Target, an IrrE N-terminal-like domain-containing protein from the Parcubacteria group (possibly a single domain of it): MEEINEKARIGASRNLARDLIKKCKIKEIPISLRVIITYLQSTHNLGVYSSVNFSDKLSGILVTIEDETGTKRRDEIHYNENHNWHRKRFSIAHEIGHLLFNTSCGESRFDLYNSKSPNETEANQFASELLMPLSFLKTDFKKGKINIKDLAWKYIVSEEAMGWKIASTNLLGKI

Starting binder, a 63-residue minibinder: MKKIYMSFDFPDKYISFEAELTDKNVKITLELDGKSLEVEAPKEKLYDPKFYVDLVEKLLEKL

Predicted starting complex, target first:
């Protein structure tokens, strides 16, 4: 029961990222977060900011401000400026995942944050798929481009993130 | 009156809370691992990210 529900939630998170890539008409690697943020700002009151005042362990903050009726909303993503570029990109993508889950799932934002659900797993899967889309990776594998360091460089992600993506999707077993 | 939701992404923890504004103060309710904390602070603290980071780190030390 729990394993089946987790697999379904992971699949839904990945599909949400793929849908966003399609809606943004992104055809090239590396994925441009600027293009994605610009698209989201057309339908969301969204700000994205860096901060130098975070401890090293804090990757980012999602802030949501609503009026009493819930009809006026602003979301703000704050990410740690002191992290390297790969961590910053993942942090932004992760918070975008949270933003979309809060608006797409139909549940109150407070209930999601206080439910102790595995929202972090879903947000990480969303961020991974957004930055390392499976369809683009399959194309690279078909062309024989399977070196993790080279792929991490091409996708502008950490080697650890790329390694996890390849392992979790069984791409090597499909060659 | 505004409701403000915040979430904080640490490597191995997800922490969220709700803040409610009054005329002069912000009332913050935190819950982590079955423990709760209610804090009241001057309204100026609402827009200070360092205040919230320090508060969360203090809560984590009390686990």

The site on the target included a strand running from S59 to E66, the loop residues on either side of it, the strand residue H78, and helical residues such as R87, H94, E95, H98, F110 and E120. All structures and outcomes here were computed, and no affinity was measured. Each candidate was compared with the reference, the best design up to that point. The first reference was the starting binder, which could not be placed on the target with confidence.

The first candidate combined K3I and D9S in the binder's first strand, and predicted binding was weaker. Both changes removed a charge, but neither design had a reliable pose, so no contact could explain the result. The starting binder remained the reference.

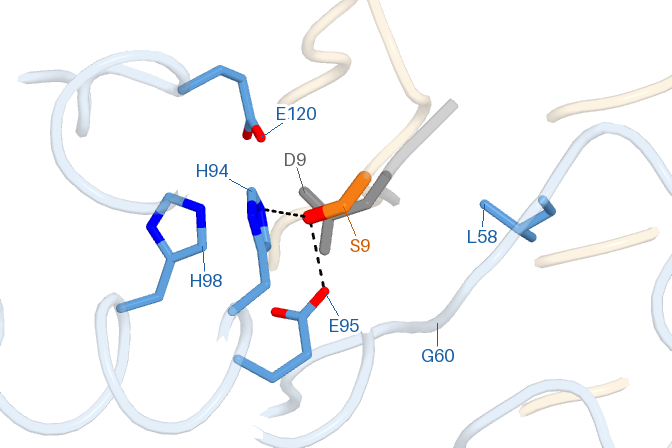
D9S near target H94, E95 and E120, with the old side chain gray, the new one orange and target residues blue. Throughout, dashed lines are the polar contacts of just the one model drawn; the text goes by what most predictions agree on, which may be fewer bonds.

I4T with F10W, in the same strand, gave a predicted loss. One change made a side chain more polar and the other enlarged an aromatic ring. With the placement still uncertain, neither could be singled out, and both were dropped.

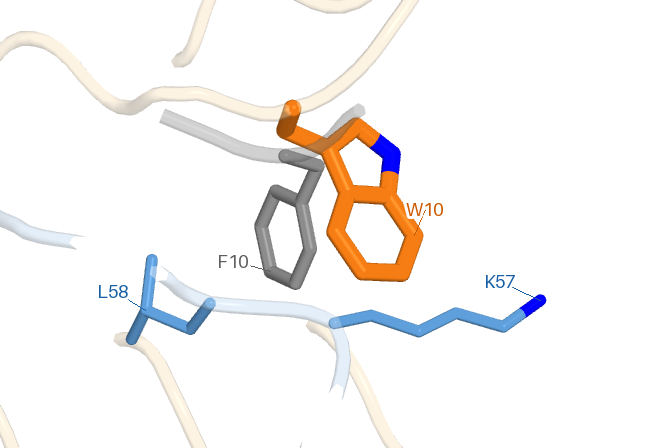
F10W beside target K57 and L58.

P49L, in the binder's helix, brought a predicted gain. The binder now had a credible pose, in which L49 packed against target I61 and H78. Leucine offers more hydrophobic reach than proline and is generally more comfortable in a helix, so better packing or better local structure may have helped. This candidate became the reference.

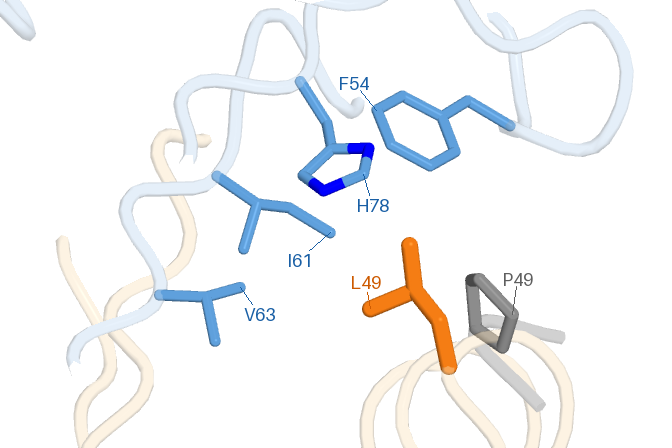
P49L among target F54, I61, V63 and H78.

With F8W in the first strand, predicted binding was much weaker. Binder F8 had rested on target L58 and I61, a hydrophobic surface well suited to a phenyl ring. The tryptophan version had no dependable pose, which suggested that the larger ring did not fit there. F8 was kept.

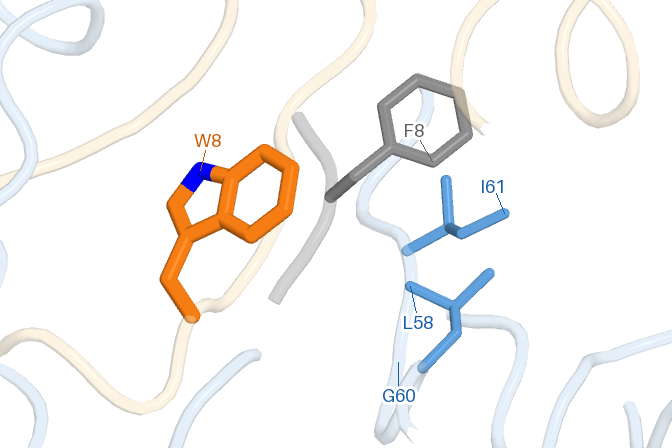
F8W near target L58, G60 and I61, with the variant laid onto the earlier design's pose.

Y14N, in the second strand, produced a predicted loss. The tyrosine had lain against target H98 and E120, whereas with asparagine the binder could no longer be placed confidently. At this stage the pose may have depended on the larger side chain's reach. The reference kept Y14.

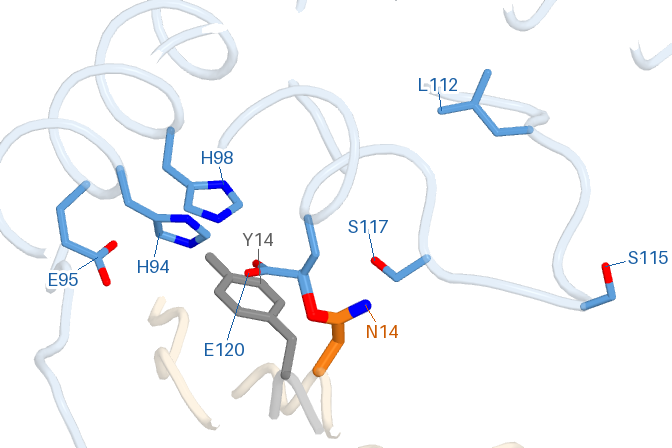
Y14N near target H94, H98 and E120.

E31I, in the third strand, left predicted binding about the same. Neither side chain made a lasting contact with the target, which fitted the lack of effect. Elsewhere, a backbone hydrogen bond between binder M1 and target E68 disappeared at no evident cost. The change was not adopted.

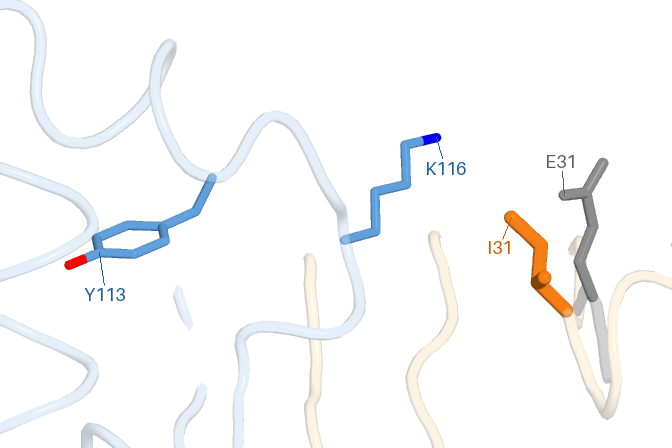
E31I with target Y113 and K116.

Predicted binding was stronger with K2I, near the start of the first strand. The lysine had only grazed target E66, and the isoleucine grazed I65 and E66, while binder Y47 stopped packing on target I65. These contacts explained little, although isoleucine's general preference for strands may have steadied this end of the binder. I2 was carried forward.

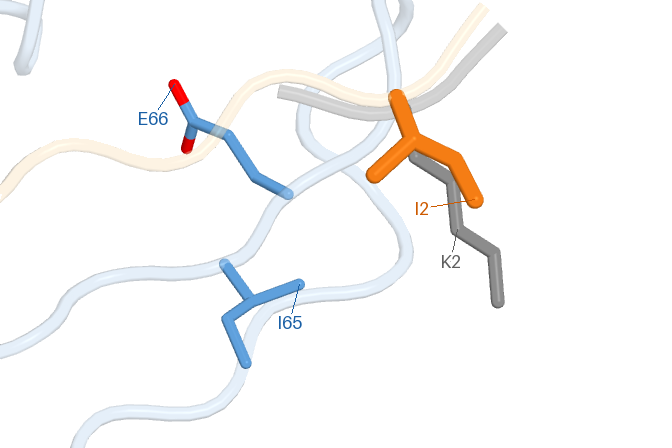
K2I beside target I65 and E66.

M1G, at the binder's N terminus, gave a predicted gain. The methionine had formed a backbone hydrogen bond with target E68, and the glycine only brushed that residue. The contacts did not account for the gain, but they suggested that this terminal bond was dispensable. G1 joined the reference.

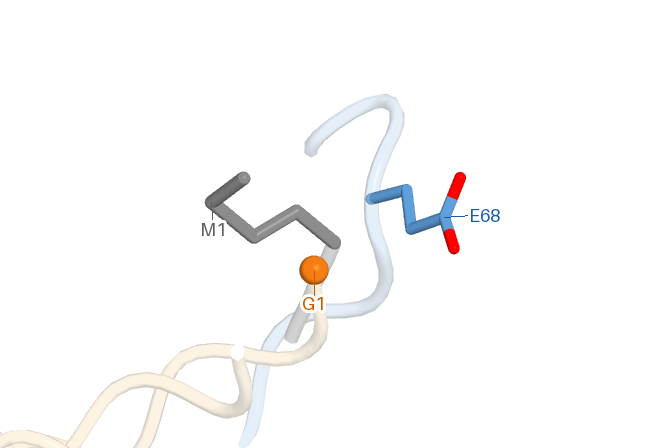
M1G next to target E68.

Y14K made no appreciable difference to predicted binding. In place of the tyrosine's packing on target H98 and E120, the lysine hydrogen-bonded to H98 and both packed on E120 and formed a salt bridge with it. The polar contacts apparently made up for the lost ring without improving on it, so Y14 stayed.

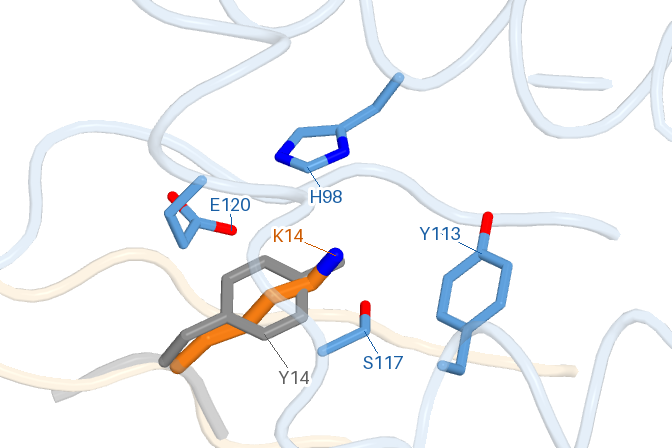
Y14K among target H98, Y113, S117 and E120.

P11D, in the loop after the first strand, came together with K50Q in the helix, and predicted binding was stronger. The proline had packed on target K57. The aspartate did so too, and added a backbone hydrogen bond with K57 and a salt bridge with target R87. Proline has neither a backbone NH nor a charge, so this was a plausible source of the gain. Binder Q50 only skimmed target N53 and F54, where K50 had made no steady contact.

Elsewhere, binder D9 gained a hydrogen bond to target H94, binder E18 packed on target F110 and binder L49 regained its packing on target I61, while binder E57 lost a hydrogen bond to the backbone of target S55. The credit could not be divided between the changes, and both were kept.

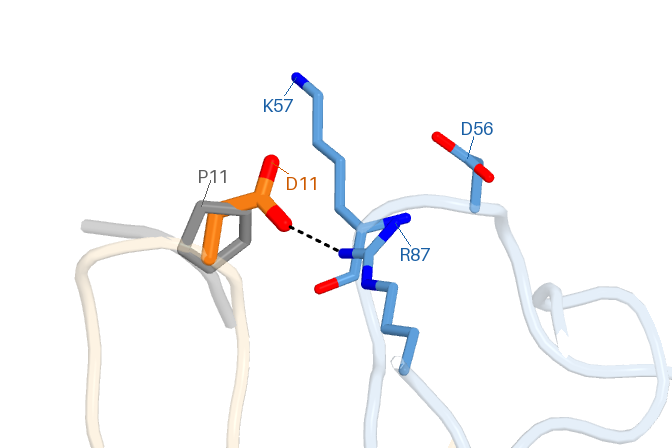
P11D near target D56, K57 and R87.

M6K in the first strand and L49M in the helix together caused a large predicted loss. Binder M6 had packed on target V63, and binder L49 on target I61 and H78, but the candidate had no reliable pose. A charge against valine would probably be costly, and flexible methionine may have fitted less snugly than leucine. Neither change was tested alone, and both were discarded.

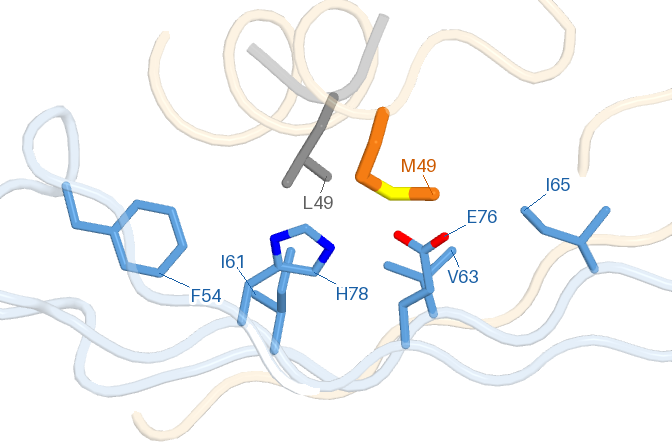
L49M among target F54, I61, V63 and H78.

For K3L, in the first strand, predicted binding was much weaker. The backbone hydrogen bond with target E66 survived. Binder Y5 lost its packing on target E66 and binder E18 on target F110, while binder Y14 picked up target P118 and binder Y47 target I65. These shifts did not clearly explain so large a loss. A positive charge may have been useful beside the acidic E66, although no salt bridge was seen. K3 was retained.

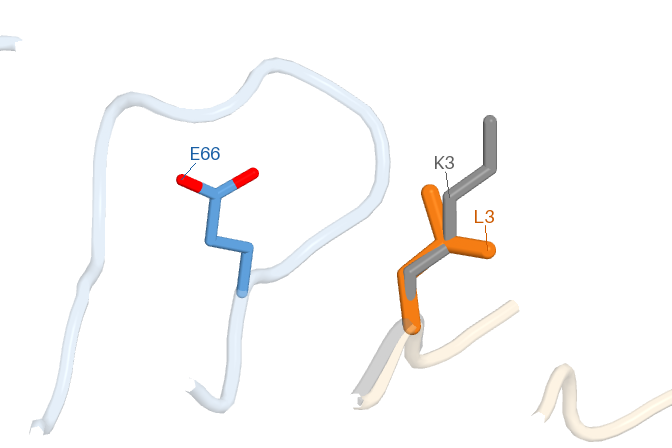
K3L beside target E66.

L30M, in the third strand, was neutral for predicted binding. The leucine had made only glancing contact with target F110, and the methionine made none that lasted. There seemed to be little at stake at the interface here, and the reference was unchanged.

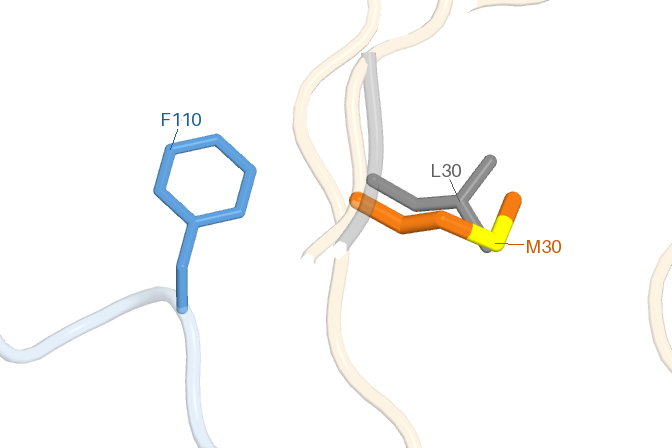
L30M near target F110.

F10A, at the end of the first strand, led to a predicted loss. The phenylalanine had covered target K57 and L58, but alanine reached only L58. The salt bridge from binder D11 to target R87 also went, as did the packing of binder L49 on target I61 and binder V53 on target L58. New contacts between binder E57 and target S55 did not compensate. The ring probably helped to seat this whole region, and F10 was kept.

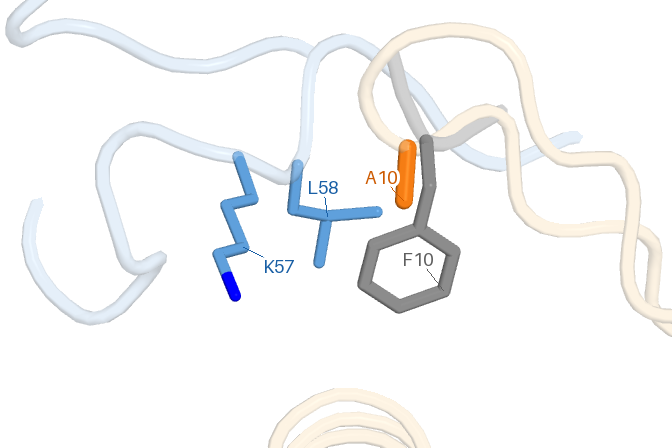
F10A beside target K57 and L58.

Y5F with D9S, both in the first strand, left predicted binding essentially level. Binder F5 kept the backbone hydrogen bond with target T64 and the packing on E66, but exchanged target R109 for F110, which binder E18 no longer packed against. Binder S9 kept the backbone bonds with target S59 and G60, and hydrogen-bonded to E95 instead of H94. It also removed a negative charge lying close to target E95 and E120, but gave up packing on H94. The effects may have cancelled, and neither change was adopted.

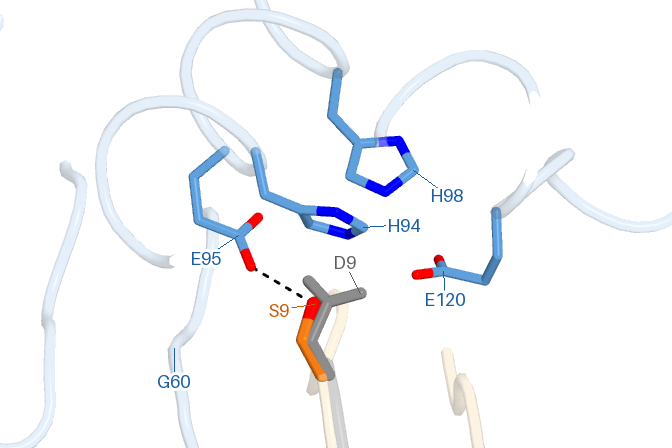
D9S among target G60, H94, E95, H98 and E120.

E57V, in the binder's helix, weakened predicted binding. The glutamate had hydrogen-bonded to target S55, whereas valine made no steady contact, and a new bond from the backbone of binder D9 to target S59 did not offset this. Contact with S55 had come and gone in earlier candidates, so valine's poor fit to helices may also have mattered. E57 stayed.

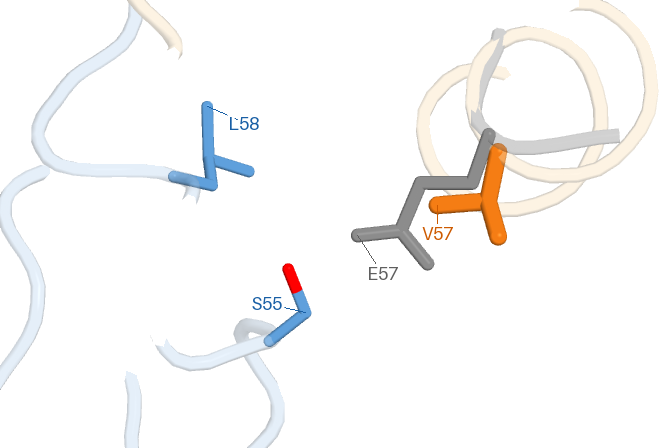
E57V near target S55 and L58.

Y14N paired with F17I, both in the second strand, gave a predicted gain. The tyrosine had packed on target H98, Y113 and E120 and shared a backbone hydrogen bond with Y113. The asparagine packed on E120 and hydrogen-bonded to it. Binder F17 had just touched target F110, and I17 had no steady contact. Y14N alone had been a predicted loss in an earlier reference, so either F17I or the changes accumulated since then may have made the difference. Both changes were carried forward.

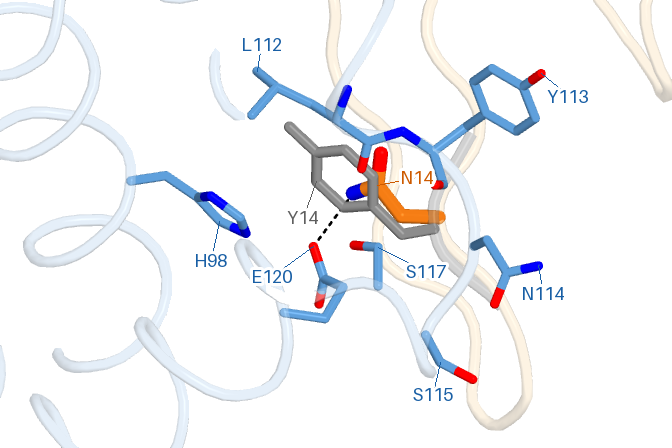
Y14N among target H98, Y113, S117 and E120.

F8Y in the first strand and Q50K in the helix resulted in a large predicted loss. Binder Y8 still packed on target L58 and I61, but K50 lost the glutamine's light contacts with target S51, N53 and F54. Binder D11 also lost its salt bridge with target R87, while binder Y47 gained packing on target I65. A hydroxyl on a hydrophobic surface could be costly, consistent with the poor tolerance of tryptophan at position 8, but the returning lysine may have contributed. Both changes were dropped.

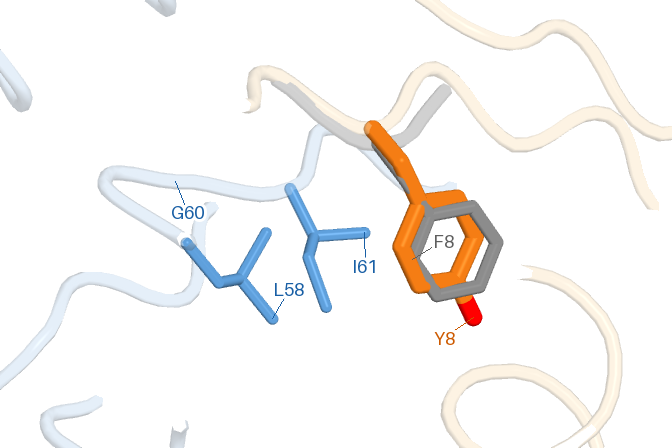
F8Y near target L58, G60 and I61.

The best design overall was the reference carrying M1G, K2I, P11D, Y14N, F17I, P49L and K50Q. Its modelled interface was confident, and its predicted binding was much stronger than that of the starting binder.

Final binder: GIKIYMSFDFDDKNISIEAELTDKNVKITLELDGKSLEVEAPKEKLYDLQFYVDLVEKLLEKL

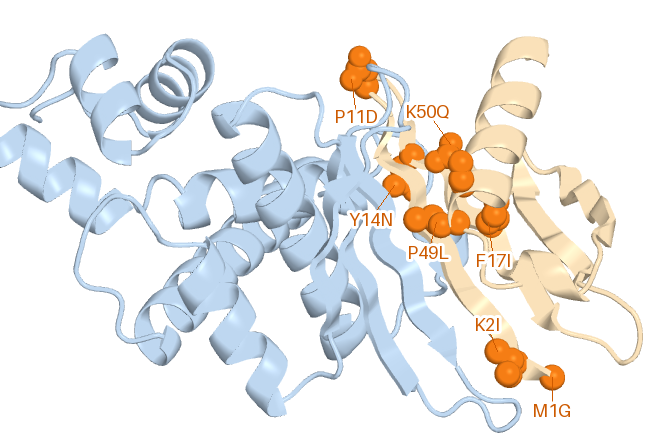
The whole final complex, with the target pale blue, the binder pale orange and the side chains that differ from the start as orange spheres.

For this target, the predictions favored a binder strand paired with the target's own strand. Backbone hydrogen bonds joined binder K3 to target E66, Y5 to T64, S7 to L62, D9 to S59 and G60, and D11 to K57. Hydrophobic side chains packed alongside them, with binder I4 on target I65, M6 on V63, F8 on L58 and I61, and F10 on K57 and L58. From the binder's helix, L49 covered target I61 and H78, and V53 covered target F54 and L58. The clearest single-change evidence supported phenylalanine at binder positions 8 and 10, leucine at 49 and lysine at 3.

Around this core, the predictions favored polar partners: an aspartate at binder position 11 for target R87, a glutamate at 57 for target S55, and, in the final context, an asparagine at 14 for target E120. Glycine and isoleucine were preferred at binder positions 1 and 2 despite their slight contact, while the changes tried at 30 and 31 mattered little. The predictions argued against enlarging the ring at binder position 8, removing it at 10, or putting leucine at 3 or valine at 57. Less certainly, because these changes came in pairs, they also argued against a charge at 6 or a hydroxyl at 8, where the binder faced the target's hydrophobic side chains.